# Fitting a minibinder to a bacterial cupin

The target is a cupin domain-containing protein from bacteria.

Target sequence: MDHKNIFANIPKQISSEVLEDLIKTEHFRVERIVSHGHSSAQDYWYDQEQDEWVIILKGSAGLLFEGNDTAVIMNPGDYVNIPAHQKHRVEWTAPHAETVWLAIHY

Starting binder sequence: QILTLEELLRVFKAQKNLTAKHRTARALYQAFSVESGGKITLEEAREKAKEYVKNNPEYLEKFGKGATPEDVDEYFKLVEELVKKLQ

The predicted pose of the binder on its target:
Amino acid sequence: MDHKNIFANIPKQISSEVLEDLIKTEHFRVERIVSHGHSSAQDYWYDQEQDEWVIILKGSAGLLFEGNDTAVIMNPGDYVNIPAHQKHRVEWTAPHAETVWLAIHY
Amino acid sequence: QILTLEELLRVFKAQKNLTAKHRTARALYQAFSVESGGKITLEEAREKAKEYVKNNPEYLEKFGKGATPEDVDEYFKLVEELVKKLQ
């Protein structure tokens, strides 16, 4: 039985977010996301068909939901459940560190 | 002056109709405030944000509407004025 570490094999310099499916079935998907100062492209809003439960494991981020004035600050251990079709975007991620997210799409 | 993260969010909530370049500066202020554990002064955050935009021009063209150090200065002056009014 092999085990893996969600913090392993993160490149020191990344030009864009690194996404990796950890588990993918018909009914749900578990994804690791790694950012280093990355944010959503200008005026881009995610609008997804599935619910997304997402947690910060390392680093920090500001997550902005449509209709809110300011981003929600997320630190390690913070999570949010984003309903399907709730528009959201990443306003910022830690500018000088890796931010590691674990997302469950279901 | 050092604003707590809660005070900072209150300031941000009071701001209306920011330009995209000022929203970039605001995002950097929040990011650096979190990075410091809420221990950063307004002046330190301004200088860190200015240095970041200066050193990352290609990234900012893609994500930050081409924000410049001058846009950061403008934004932080607005913050200083608003903090005085909220006292």

Every structure and outcome here is a computed prediction, with no binding measurement behind it.

## Helix 2 and its neighbours

Problem: What does Q30S/A31L/E35S, all in the binder's helix 2, do to the starting design?

Solution: The modelled interface deteriorates sharply. Originally, the binder's Gln30 hydrogen-bonds to target Trp92, Ala31 rests against target Trp92 and Pro95, and Glu35 hydrogen-bonds to target His96. The candidate has no reliable placement. Serine may be too short and leucine too bulky, but their effects cannot be separated. The starting design remains the current lead.

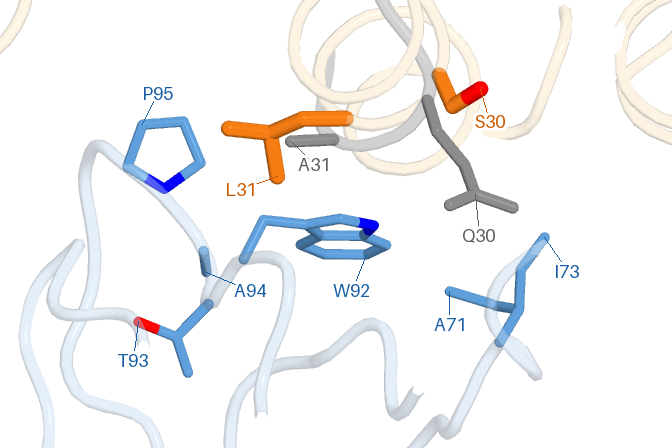
Q30S/A31L overlaid on the earlier pose near target Trp92 and Pro95, with old side chains gray, new ones orange and target residues blue. Throughout, dashed lines are the polar contacts of just the one model drawn; only those that persist from model to model count as bonds in the text.

Problem: How does F12Y/A31R/K65L fare?

Solution: It ranks far lower. In the current lead, binder Phe12 in helix 1 leans on target Thr70, and binder Lys65, in a loop, meets target Gln42. No dependable complex emerges with these replaced and a long, charged arginine at position 31.

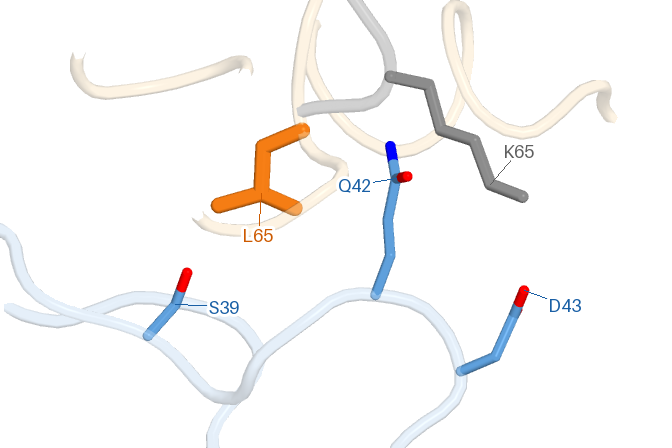
K65L overlaid on the earlier pose near target Ser39, Gln42 and Asp43.

Problem: What about L9I/F12V/R23I, across helices 1 and 2?

Solution: This candidate underperforms badly in silico, and its placement is uncertain. Binder Leu9 only grazes target Thr70 and Ala71, as binder Arg23 does target Asp43. Losing the Phe12 ring against target Thr70 may matter more, though these β-branched replacements also tend to suit helices less well.

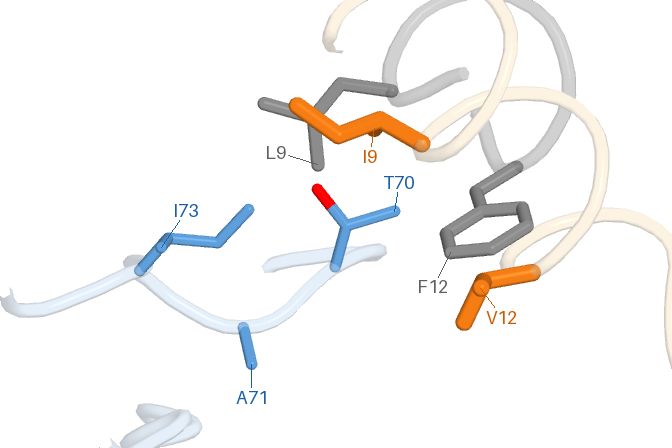
L9I/F12V beside target Thr70, Ala71 and Ile73.

Problem: What follows from L5I/V34T/E35D?

Solution: The set is predicted to be strongly deleterious. Binder Thr34 keeps valine's packing against target Ile73 and Trp92, but Ile5 loses a faint contact with that isoleucine. Binder Asp35, a carbon shorter than glutamate, no longer bonds to target His96, suggesting that reach matters. The hydrogen bond from binder Tyr59 to the target's Ser39 backbone also disappears.

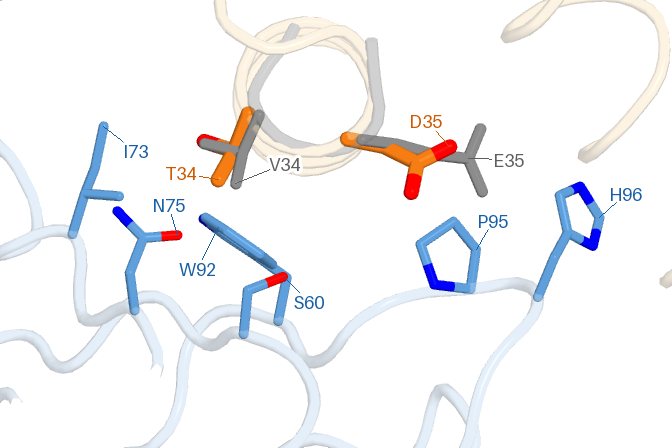
V34T/E35D beside target Ile73, Trp92 and His96.

Problem: Where does L5I/R23I/A31I/Y59R rank?

Solution: Far below the current lead, with no trustworthy binding geometry. The original Tyr59, in binder helix 3, lies against target Gly37 and His38 and hydrogen-bonds to the backbone of Gly37 and Ser39. Flexible arginine may replace that ring poorly, but position 31 also grows, so the cause is unclear.

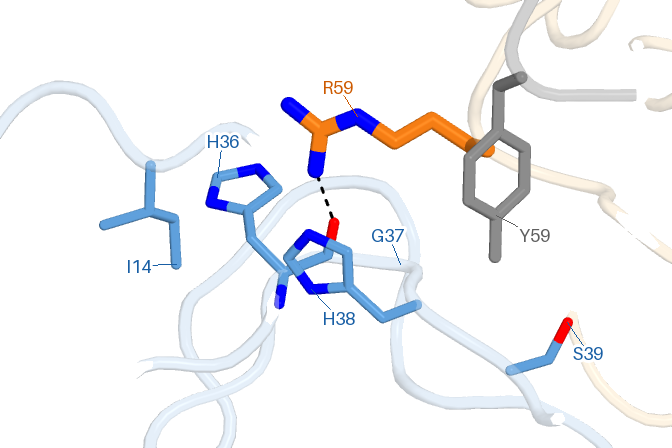
Y59R beside target Gly37, His38 and Ser39.

Problem: How does the model respond to L9Y/A27L/V34L?

Solution: By the model, this candidate is much less likely to bind. Binder Ala27 and Val34 both sit against target Trp92 in the current lead. Leucines might crowd that ring, and tyrosine adds bulk to helix 1, but there is no settled complex in which to check.

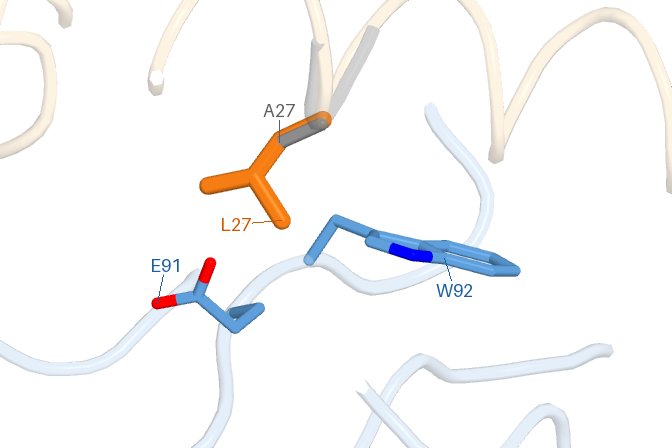
A27L overlaid on the earlier pose near target Glu91 and Trp92.

Problem: What does A31V do on its own?

Solution: It is predicted to be severely deleterious. Just two extra methyl groups, where binder Ala31 meets target Trp92 and Pro95, leave the model unable to place the binder reliably. The helix probably approaches too closely for a larger side chain, which also fits the leucine, arginine and isoleucine candidates.

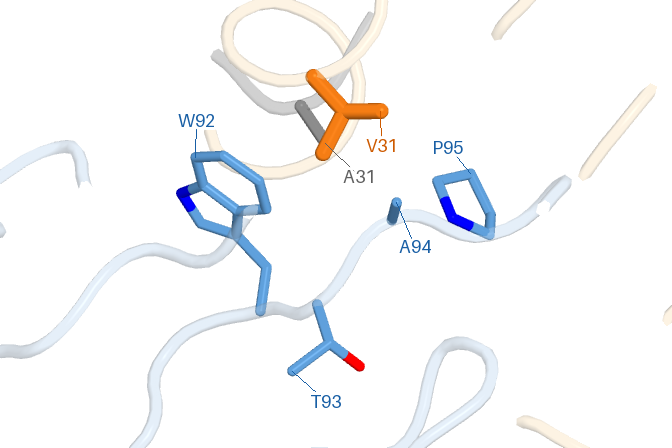
A31V beside target Trp92, Thr93, Ala94 and Pro95.

Problem: How does F12T/A31F/G64T/K65T compare?

Solution: It ranks much lower and finds no convincing orientation. Phenylalanine at position 31 fits the crowding explanation. However, the candidate also replaces binder Phe12, next to target Thr70, and the loop residues Gly64 and Lys65, next to target Gln42.

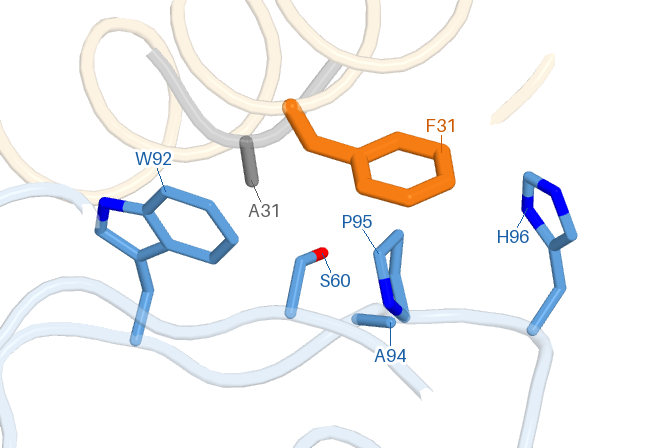
A31F beside target Trp92, Pro95 and His96.

## Around the target's Trp92, Pro95 and His96

Problem: What happens with R23S/Y52R/Y59E?

Solution: The modelled interface deteriorates greatly, leaving no clear arrangement. In the current lead, binder Tyr52 rests on target Pro95, and Tyr59 on the target's Gly37 loop. Exchanging both helix 3 rings for charged side chains plausibly removes useful packing surface.

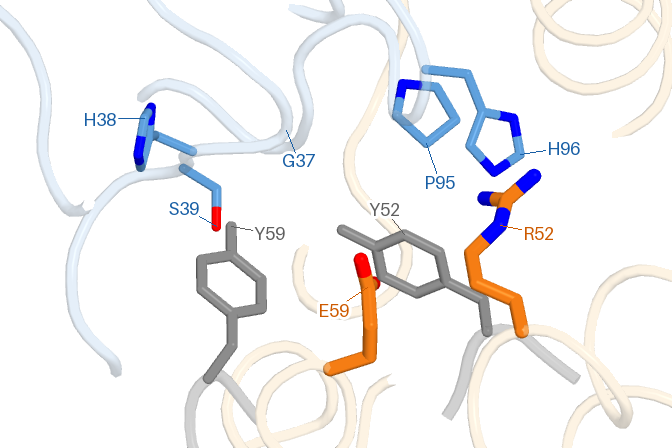
Y52R/Y59E overlaid on the earlier pose near target Gly37, His38 and Pro95.

Problem: What is the effect of F32L, in helix 2?

Solution: The modelled interface improves, and this becomes the current lead. Binder Phe32 presses against target Pro95 and His96, whereas Leu32 only brushes them. Binder Glu35 and Tyr52 now pack against that histidine, so the smaller residue may let its neighbours settle closer. Binder Lys62 gains a hydrogen bond to target Ser39, while Tyr59 loses its bond to that serine's backbone and its packing on target His38.

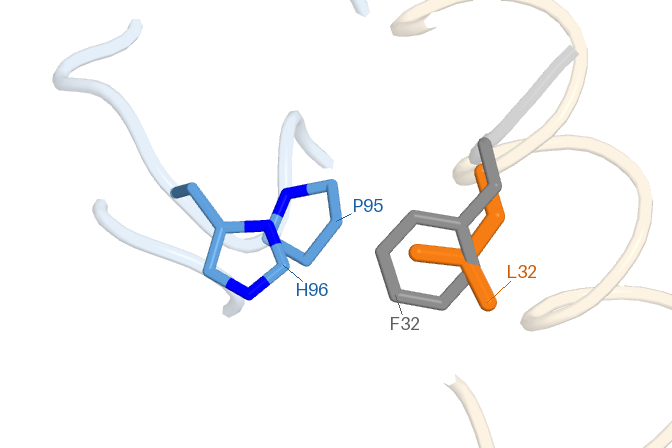
F32L beside target Pro95 and His96.

Problem: With Leu32 carried forward, what does Q30I do?

Solution: It underperforms heavily in silico, with no credible docking. Binder Gln30 lies against target Ile73 and Trp92 and hydrogen-bonds to the tryptophan. Isoleucine offers a greasy surface but cannot make that side-chain bond, a likely reason for the drop.

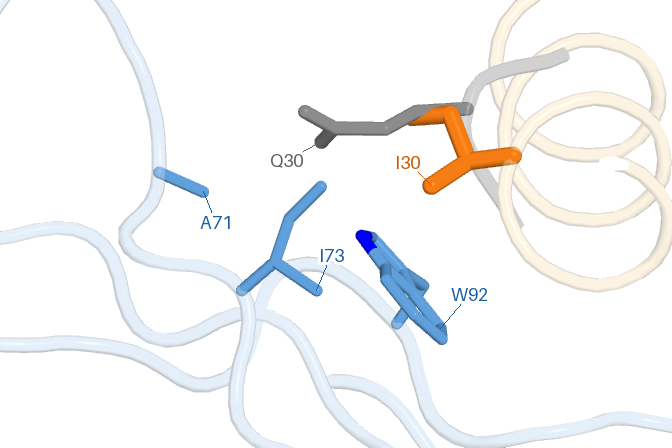
Q30I beside target Ala71, Ile73 and Trp92.

Problem: Where does L9I/A27Y/L78E land?

Solution: It ranks far lower. Binder Tyr27 still contacts target Trp92, but Ile9 loses leucine's packing on target Thr70. Binder Arg23 loses a salt bridge to target Asp43, and Arg26 a hydrogen bond to the target's Asp69 backbone, perhaps because tyrosine displaces the helix. Position 78, in helix 4, has no consistent target contact before or after.

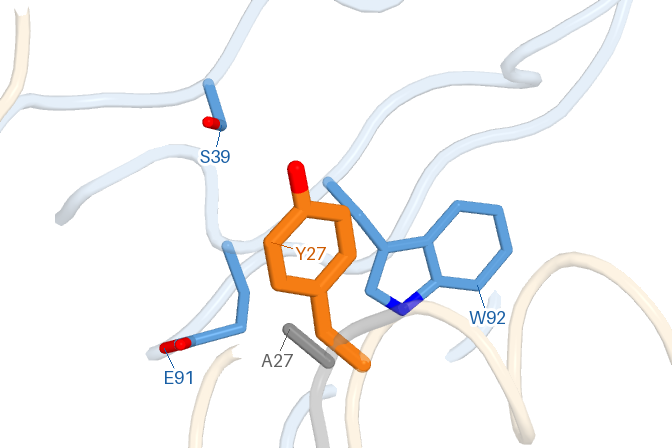
A27Y beside target Ser39, Glu91 and Trp92.

## The Trp92 patch and its polar rim

Problem: What comes of L9Q/A20P/Q30E?

Solution: This candidate outperforms the current lead in silico and replaces it. Binder Gln9 hydrogen-bonds to target Thr70, a polar residue that leucine only packed against. Binder Pro20 keeps alanine's contact with target Gln42. Glu30, shaped much like glutamine, preserves both the packing and the hydrogen bond to target Trp92. The new bond may explain the gain, but no substitution is tested alone.

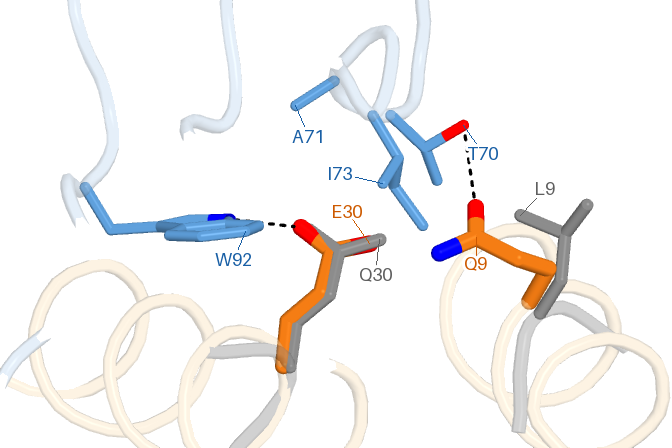
L9Q/Q30E beside target Thr70, Ala71, Ile73 and Trp92.

Problem: How does K21T/R23Q/Y52Q/E58W fare?

Solution: It is predicted to be highly deleterious. Binder Gln52 only skims target Pro95 and His96, where tyrosine packed. Gln23 loses a slight contact with target Glu91, and position 21 stays out of steady contact. Hydrogen bonds vanish from binder Arg26 to target Asp69 and from binder Lys62 to target Ser39 and Ser40. New packing, including binder Trp58 on target Gly37, apparently cannot compensate.

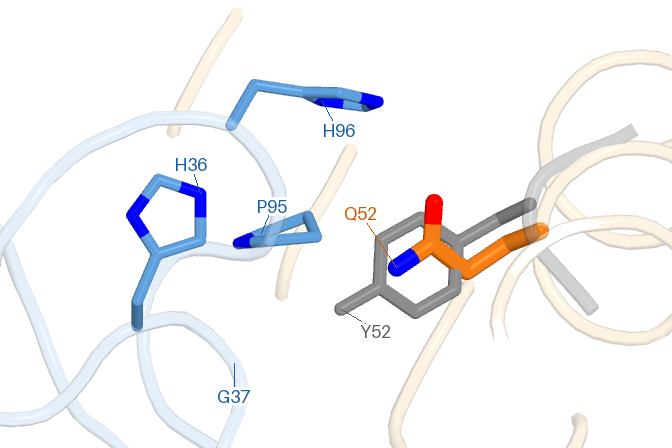
Y52Q beside target Gly37, Pro95 and His96.

Problem: What does the model make of R23Y/V34F/Y59L/K62F?

Solution: It finds binding much less likely and settles on no orientation. In the current lead, binder Lys62 hydrogen-bonds to target Ser39 and Ser40, which a phenylalanine side chain cannot do. Binder Phe34 might also crowd target Ile73 and Trp92. Positions 23 and 59 start with only light contacts, though either could contribute.

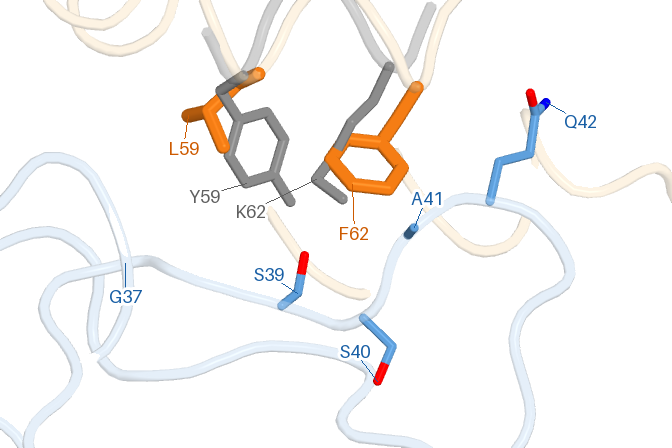
Y59L/K62F overlaid on the earlier pose near target Gly37, Ser39 and Ser40.

Problem: What does E30L do alone?

Solution: The modelled interface deteriorates steeply, and the binder's position becomes uncertain. Leucine suits helices well, yet it fares as poorly as isoleucine did. Neither can hydrogen-bond to target Trp92 through its side chain, strengthening the inference that this bond matters.

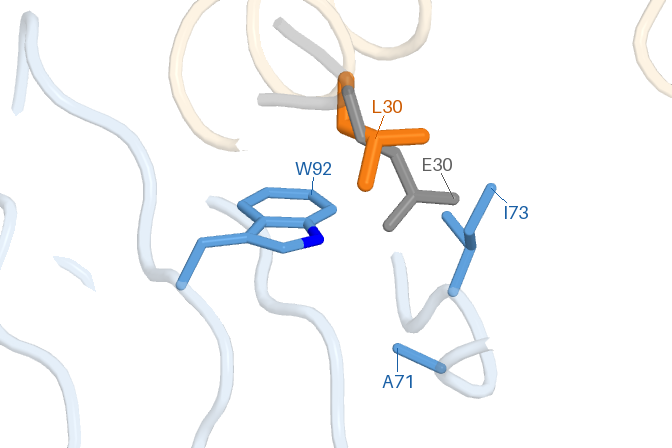
E30L beside target Ala71, Ile73 and Trp92.

## The scaffold behind the interface

Problem: What about T41S/P57A/A67I/L78E, in the binder's loops and helices 3 and 4?

Solution: The set is predicted to be beneficial and is kept. None of these positions consistently touches the target, before or after. Elsewhere, binder Gln9 gains a hydrogen bond to the target's Ala71 backbone and Lys13 packs against target Thr70, while Arg23 nears the like-charged target Arg89. Binder Arg26 loses its bond to target Asp69, Lys62 its bond to the target's Ser39 side chain, and Tyr52 its packing on target His96. These mixed contacts do not explain the gain.

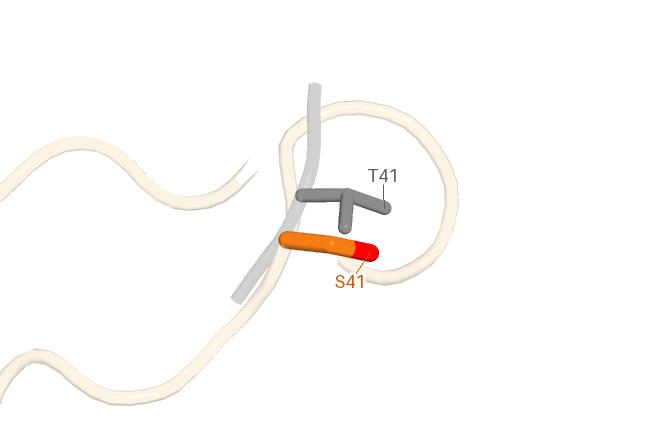
T41S, with no target residue near enough to draw.

## What this target wants

The best design overall carries L9Q/A20P/Q30E/F32L/T41S/P57A/A67I/L78E. It ranks far higher than the start, and its interface is predicted with confidence.

Final binder sequence: QILTLEELQRVFKAQKNLTPKHRTARALYEALSVESGGKISLEEAREKAKEYVKNNAEYLEKFGKGITPEDVDEYFKEVEELVKKLQ

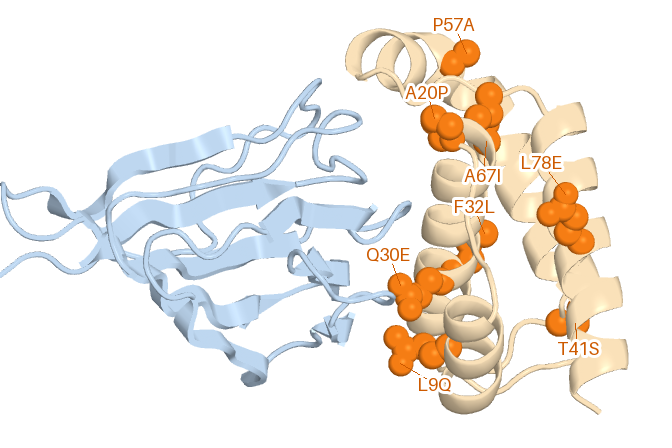
The whole final complex, with the target pale blue, the binder pale orange and side chains that differ from the start as orange spheres.

The predictions favor a helix lying close against the target's Ile73, Trp92 and Pro95. The clearest lessons are to keep alanine at binder position 31 and to give position 30 glutamate or glutamine, which can both pack against and hydrogen-bond to target Trp92. At position 32, leucine is preferred to phenylalanine.

Other preferences are less certain because they come from combined substitutions. They favor compact Ala27 and Val34 in the binder, Glu35 long enough to reach target His96, and an aromatic Tyr52 on target Pro95. Around the rim, binder Gln9, Tyr59 and Lys65 offer hydrogen bonds to target loops, Phe63 rests on target Ala41, and Arg23 forms a salt bridge with target Glu91.

Above all, the predictions argue against enlarging position 31 or making position 30 purely hydrophobic. More tentatively, they discourage adding bulk at 27 or 34, shortening 35, and removing the rings at 52 and 59.